Editing a nanobody against Serratia ParM

The target is the chromosome segregation protein ParM from Serratia, possibly a single domain of it: MPAPSKPGRLSAIQKDVLFLLASIEARGNDRPVPVATLLQMINRVRVESVFATNFRASCHTLGARQLVNTFRNEQRHLALMLTDNGRECAALIVAKRTQVS

The starting nanobody, numbered sequentially along its chain, is: QVQLVEYGGGSVQAGGYLRLSCVASGSISSILLRGWYRQAPGKERELVASITRSGFTAYADSVKGRFTISRDNAKNTVYLQMNSLKPEDTAVYYCAAFDGRRGLIFYWGQGTQVTVSS

Structure prediction before any mutation:
Amino acid sequence: MPAPSKPGRLSAIQKDVLFLLASIEARGNDRPVPVATLLQMINRVRVESVFATNFRASCHTLGARQLVNTFRNEQRHLALMLTDNGRECAALIVAKRTQVS
Amino acid sequence: QVQLVEYGGGSVQAGGYLRLSCVASGSISSILLRGWYRQAPGKERELVASITRSGFTAYADSVKGRFTISRDNAKNTVYLQMNSLKPEDTAVYYCAAFDGRRGLIFYWGQGTQVTVSS
Repeated sequence: MPAPSKPGRLSAIQKDVLFLLASIEARGNDRPVPVATLLQMINRVRVESVFATNFRASCHTLGARQLVNTFRNEQRHLALMLTDNGRECAALIVAKRTQVS
Repeated sequence: QVQLVEYGGGSVQAGGYLRLSCVASGSISSILLRGWYRQAPGKERELVASITRSGFTAYADSVKGRFTISRDNAKNTVYLQMNSLKPEDTAVYYCAAFDGRRGLIFYWGQGTQVTVSS
């Protein structure tokens, strides 16, 4: 059986992407999520916005680490979906963030 | 759909040890992560230790080197071995399970009291 993929060193933005993808799946989504939508959601809550080029690079890093699958639609827009390893990594991130205030 | 029951809490003196267990039943095939949280009086509930379905573990800094999470998949049971216990480890310990198919759904046990006296 293949060894599970370690999350390694993930940036705060990469952790946010995994968290958001897990949250969107929790609401019943079964399709890849456009990178532009994820960027929009992340930038809504940040003081300093993340530039699209840097964000796309972070998303490709997640793909290279096999935490997401990457897709392109007919307009060549990038979209993401969690892999099984990505879902495990997202679960760890959610567990760390799930502390009762 | 998932029920969790904790066992093994109790009172010990500082420097002592306890082993907690958490038995899971129900629809557990989609659980991606199981873990232990604790809540001391007047404090927020905090993650202590977790183990993923693939076997990766993570620990709070305050327990690293003293606590070990493990599992027995045949018994659907997760354990927390707590060594070198300190009074500040006194808390209610909760077993938790995270359902990956439904996203952010946690299931919680009822909790078991751990008391460490000086």

All structures and outcomes here are computed predictions, not measurements, and real binding may differ.

1. Problem: Is the S54R/R102L mutant predicted to bind more strongly than its parent, the starting nanobody? Solution: No, far more weakly, so the parent stays. In the binder's CDR2 loop, S54 hydrogen-bonds to target E88 through both side chain and backbone, while R102 in CDR3 has no stable contact. The mutant cannot be placed reliably on the target, leaving the cause unclear.

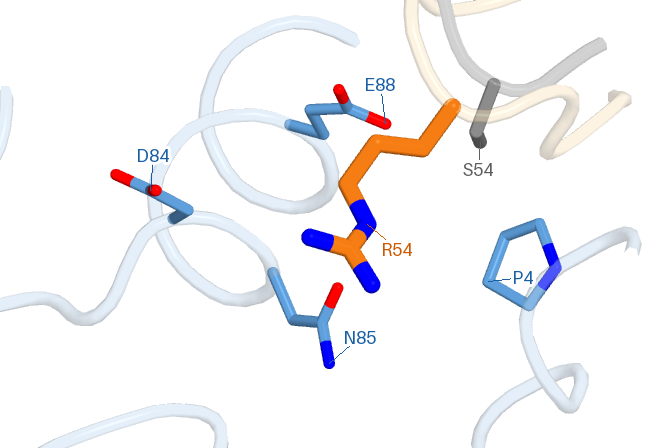
S54R is shown with the old side chain gray, the new one orange, and target P4, D84, N85 and E88 blue. Here and below, any dashes link polar atoms that lie close in one sampled model; the description keeps to bonds found in a majority of the models.

2. Problem: Does F56V/F98Y make the nanobody bind better? Solution: Yes, predicted binding goes up, and this mutant becomes the parent. In CDR2, V56 keeps contact with target K6 but gives up S5. In CDR3, Y98 lies against target A91 and V94, as phenylalanine did. Binder W108 gains target T98, while binder L32 loosens from target R87. These small exchanges do not clearly explain the gain.

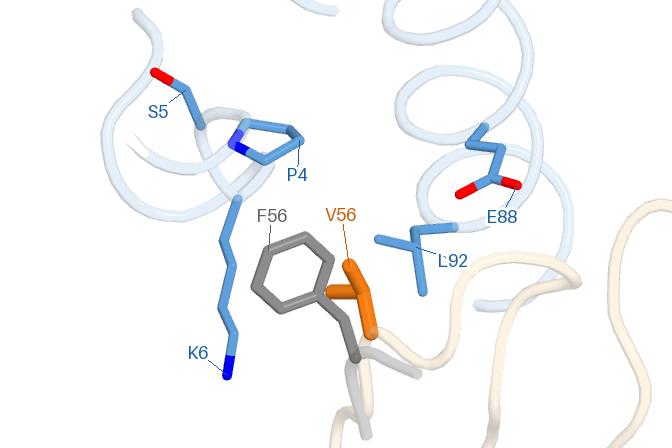
F56V is shown with target P4, S5, K6, E88 and L92.

3. Problem: Does L33H/S54E compromise binding? Solution: Yes, predicted binding is severely compromised, and both edits are dropped. In CDR1, L33 rests on a hydrophobic helical patch of target A91, L92 and A95. The mutant has no dependable docked structure, but histidine may be too polar for that patch, and glutamate may repel target E88, which binder S54 hydrogen-bonded.

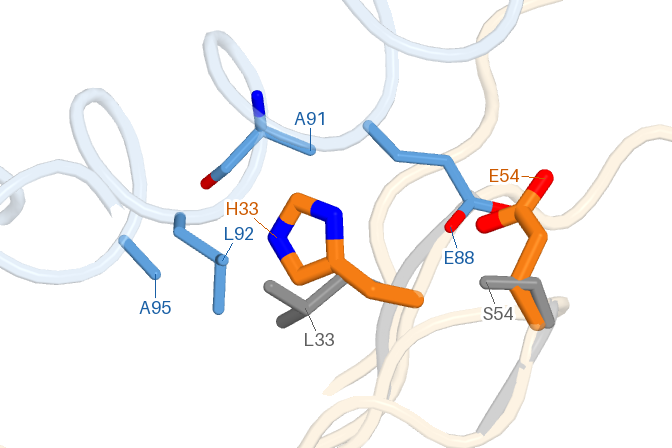
L33H/S54E is laid onto the parent's pose, beside target E88, A91, L92 and A95.

4. Problem: Would R101E/F106L bind less well than the parent? Solution: Yes, less well in the prediction, so the parent stays. In CDR3, F106 covers target V94, A95 and T98, whereas leucine reaches only T98. Binder L104 and W108 also lose contacts, though L32 and Y98 gain some. The lost packing may outweigh any relief from removing binder R101's positive charge near target R87.

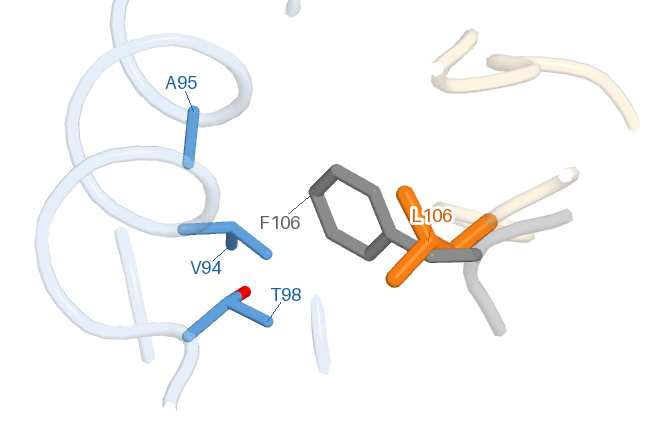
F106L is shown with target V94, A95 and T98.

5. Problem: What is the expected affinity change for L32I/S50G? Solution: None to speak of, and the parent is kept. In CDR1, I32 settles against target R87 and A91, which leucine only grazed. In CDR2, glycine gives up serine's faint contact with target L92. Binder L33, V56 and W108 lose some packing, so gains and losses may cancel.

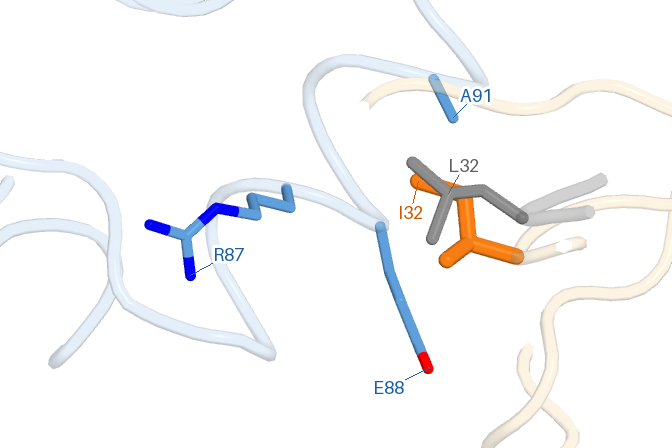
L32I is shown with target R87, E88 and A91.

6. Problem: Is I28T/L33F/Y98F a stronger binder than the parent? Solution: No, it is predicted to be far weaker and is discarded. No reliable binding arrangement emerges. Binder I28 had no lasting contact, and phenylalanine at 98 was accommodated in the starting design. Suspicion therefore falls on L33F, whose ring may crowd target A91, L92 and A95, although this edit is not tested alone.

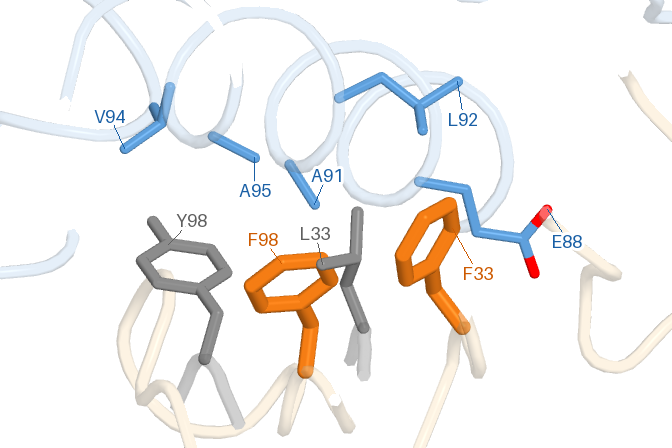
L33F/Y98F is shown with target E88, A91, L92, V94 and A95.

7. Problem: Does V56W/A58D improve binding? Solution: Yes, predicted binding rises, making this the new parent. Where binder V56 met only target K6, tryptophan spans target S5, K6, P7, N85, E88, C89 and L92 and hydrogen-bonds to the P4 backbone. Its broad ring seems suited to bridging the target's loop and helix. Binder D58 trades alanine's light touch on target L92 for a salt bridge with target K96. Either edit, or both, could supply the gain.

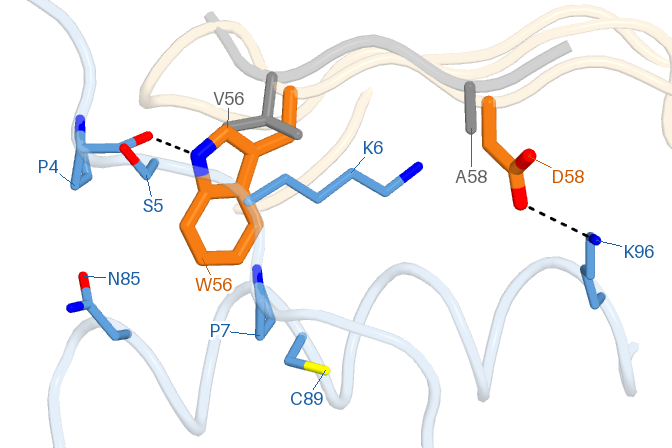
V56W/A58D is shown with target P4, S5, K6, P7, N85, C89 and K96.

8. Problem: Does R34M/S54Y/R102G compromise binding? Solution: It doesn't; it strengthens predicted binding, and all three edits pass into the parent. Binder Y54 loses serine's side-chain hydrogen bond to target E88 but keeps the backbone one, lies against target A3, P4, N85 and E88, and hydrogen-bonds to N85. Binder positions 34 and 102 make no stable contact before or after. The ring's wider reach is a plausible explanation, but indirect help from the other edits cannot be excluded.

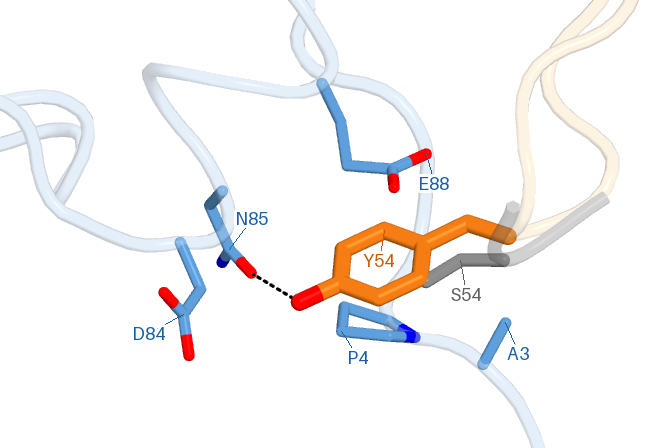
S54Y is shown with target A3, P4, D84, N85 and E88.

9. Problem: Would Y59E/Y98R bind less well than the parent? Solution: Yes, it is expected to bind less well and is set aside. Binder Y98 rested on target A91 and V94, whereas arginine only skims V94, A95 and T98, suggesting that a flexible, charged chain suits this surface poorly. Framework Y37 also loses its hydrogen bond to the target's A95 backbone. Binder position 59 just brushes target K96 either way.

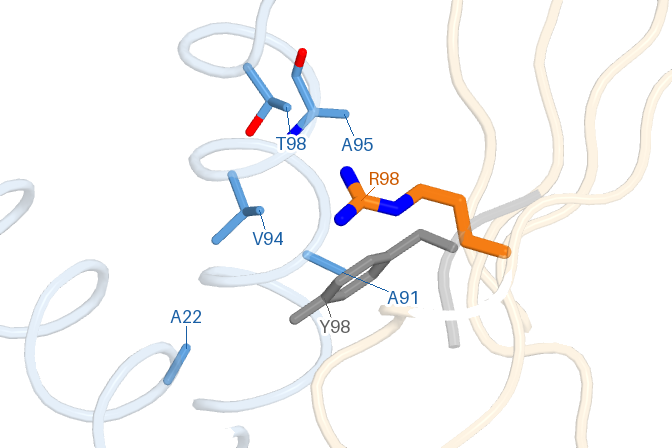
Y98R is shown with target A22, A91, V94, A95 and T98.

10. Problem: What affinity change is expected for L33T/L104Y? Solution: A large decrease, so the parent stands. Smaller and more polar than leucine, binder T33 keeps target A91 but loses L92 and A95. In CDR3, L104 lay against target F19 and S23, while tyrosine finds no steady partner. Losing packing at both sites probably outweighs the gains, which include a salt bridge from binder R53 to target E88.

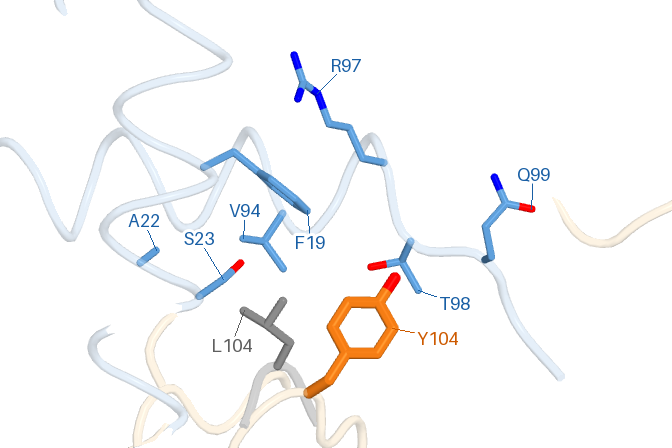
L104Y is shown with target F19, A22, S23, V94 and T98.

11. Problem: Is W56Q/L104E a stronger binder than the parent? Solution: No, it is modelled as weaker and is not kept. Binder Q56 only grazes the site that tryptophan filled, and E104 loses leucine's hold on target F19 and S23. Binder Y54 also lets go of target A3 and N85. The polar replacements seem unable to reproduce the earlier packing.

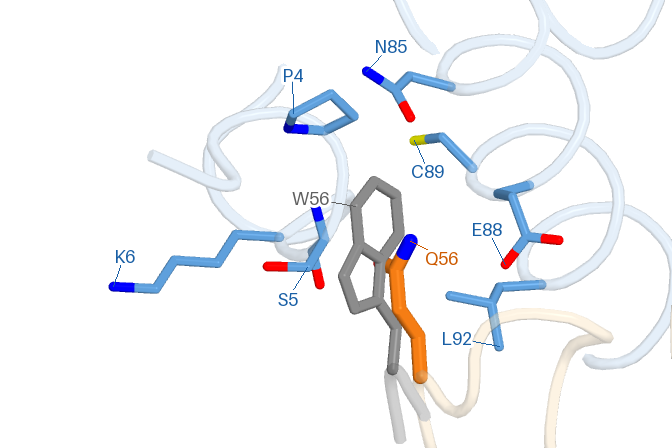
W56Q is shown with target P4, S5, K6, E88 and L92.

12. Problem: Does T52D/Y54R make the nanobody bind better? Solution: No, predicted binding is much worse, and the parent remains. In CDR2, T52 hydrogen-bonds to target E88 and touches L92. With no trustworthy placement for the mutant, the reasons are tentative: aspartate may repel target E88, and arginine may not make up for tyrosine's packing on target A3 and P4.

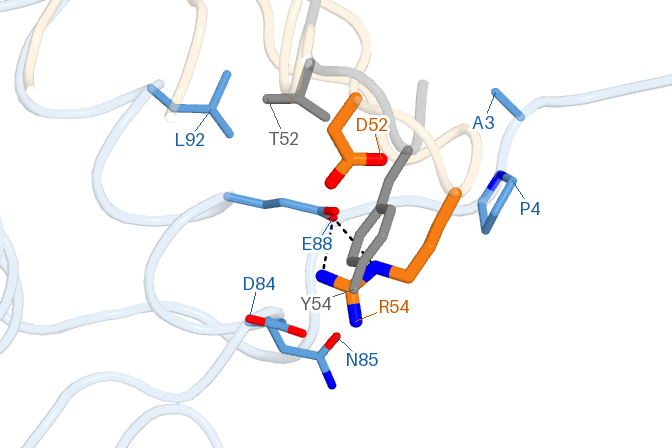
T52D/Y54R is shown with target A3, P4, D84, N85, E88 and L92.

13. Problem: Does T52R/G103Q compromise binding? Solution: Yes, predicted binding suffers greatly, and neither edit is retained. The mutant's position on the target is uncertain. Arginine complements target E88 in charge but may be too long for the space binder T52 occupies. Replacing CDR3's G103, which brushes target A26, could also distort that loop.

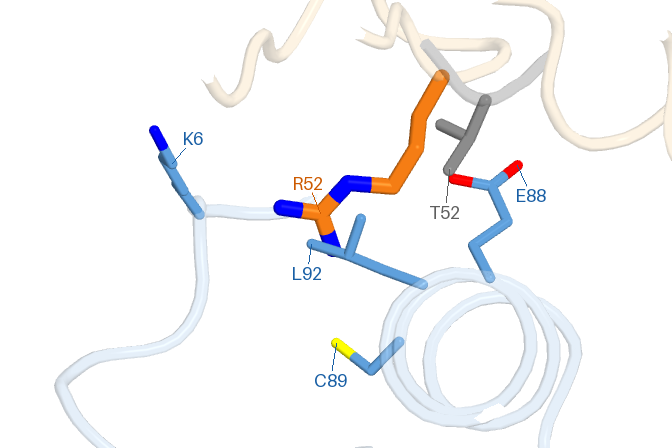
T52R is shown with target K6, E88, C89 and L92.

14. Problem: Would Y54R/W56R bind less well than the parent? Solution: Yes, far less well by prediction, so it is dropped. Binder R54 keeps the hydrogen bonds to target N85 and E88 and adds a salt bridge with D84, but loses A3 and P4. Binder R56 swaps tryptophan's whole network for target L92 alone, and binder T57 loses its backbone hydrogen bond to target K6. A new charge pair apparently cannot replace the grip on the target's N-terminal loop.

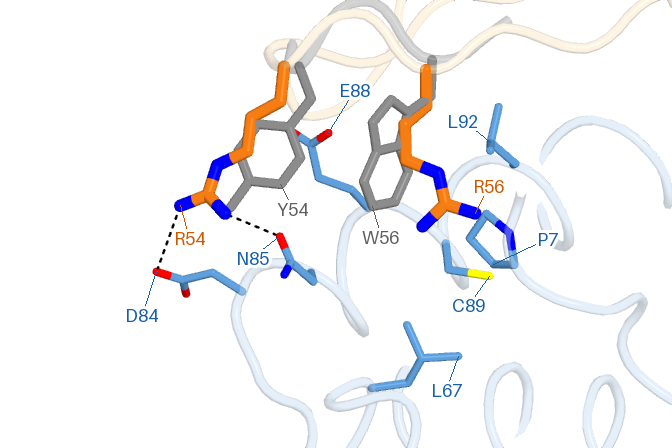
Y54R/W56R is shown with target P7, D84, N85, E88, C89 and L92.

15. Problem: What is the expected affinity change for W56Q/G100F? Solution: A large decrease, leaving the parent in place. No convincing complex is found. Removing binder W56 presumably costs the bridge between the target's loop and helix, and a bulky ring may not fit where CDR3's G100 lightly met target A26. The two effects cannot be separated.

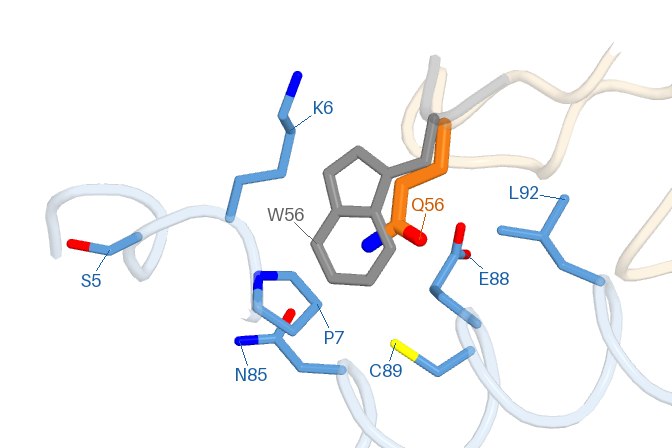
W56Q is shown with target S5, K6, P7, N85, E88 and C89.

16. Problem: Is S50Y/D58Q/L104H a stronger binder than the parent? Solution: No, it is computed to be far weaker and is rejected. Its docking is unresolved, and any of the edits could contribute. Binder Y50 may crowd target L92 and A95, neutral Q58 cannot keep the salt bridge to target K96, and binder H104 may suit target F19 and S23 less than leucine does.

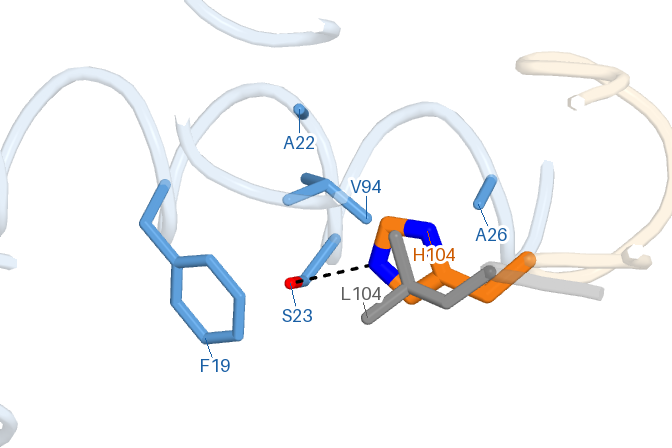
L104H is shown with target F19, A22, S23, A26 and V94.

17. Problem: Does L33I/Y54F/G103A improve binding? Solution: No, predicted binding stays about the same, and the parent is retained. Binder I33 holds target A91 and L92 but not A95. Binder F54 keeps much of tyrosine's packing without the hydrogen bond to target N85, suggesting that the ring matters more than the hydroxyl. Binder A103 meets target R27, where glycine brushed A26.

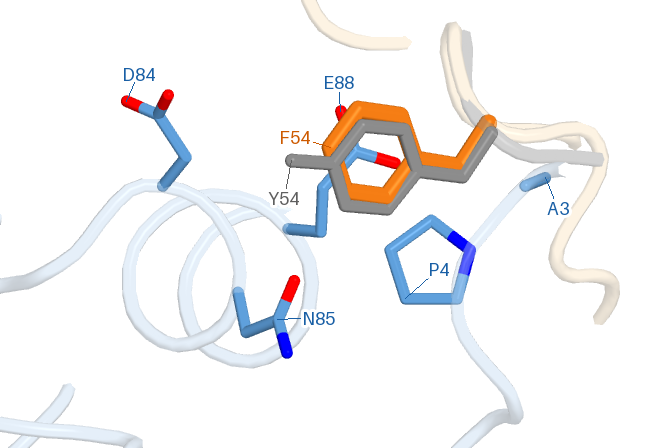
Y54F is shown with target A3, P4, D84, N85 and E88.

The best design is mutant 8, which carries R34M/S54Y/F56W/A58D/F98Y/R102G relative to the start and is predicted to bind far better: QVQLVEYGGGSVQAGGYLRLSCVASGSISSILLMGWYRQAPGKERELVASITRYGWTDYADSVKGRFTISRDNAKNTVYLQMNSLKPEDTAVYYCAAYDGRGGLIFYWGQGTQVTVSS

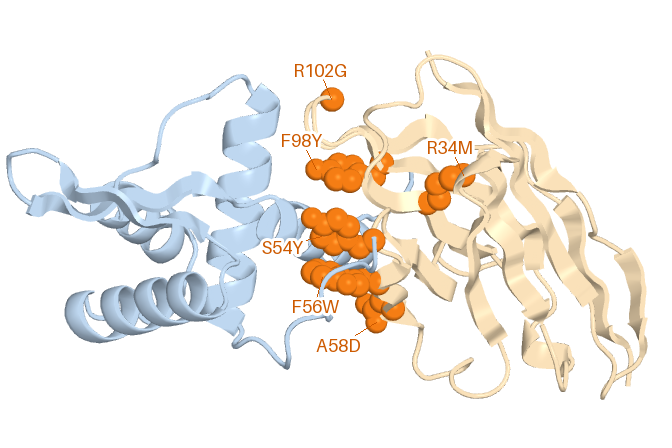
The whole final complex shows the target in pale blue and the binder in pale orange, with side chains that differ from the start as orange spheres.

The predictions favor a binder that covers the target helix from N85 to K96 while holding the neighboring N-terminal loop. In CDR2, this means tryptophan at 56 and an aromatic ring at 54 to span loop and helix, a small hydrogen-bonding threonine at 52 facing target E88, and aspartate at 58 opposite target K96.

Around target A91, L92, V94 and A95, they favor leucine or isoleucine at binder position 33 and aromatic rings at 98 and 106. Binder L104 covers target F19 and S23, and framework Y37, R45, L47 and W108 hold the target's C-terminal end.

Although every edit was tested alongside others, the predictions argue against polar or bulky residues at binder position 33, charges at 52, 54 or 98, glutamine or arginine at 56, a smaller side chain at 106, and polar replacements for leucine at 104.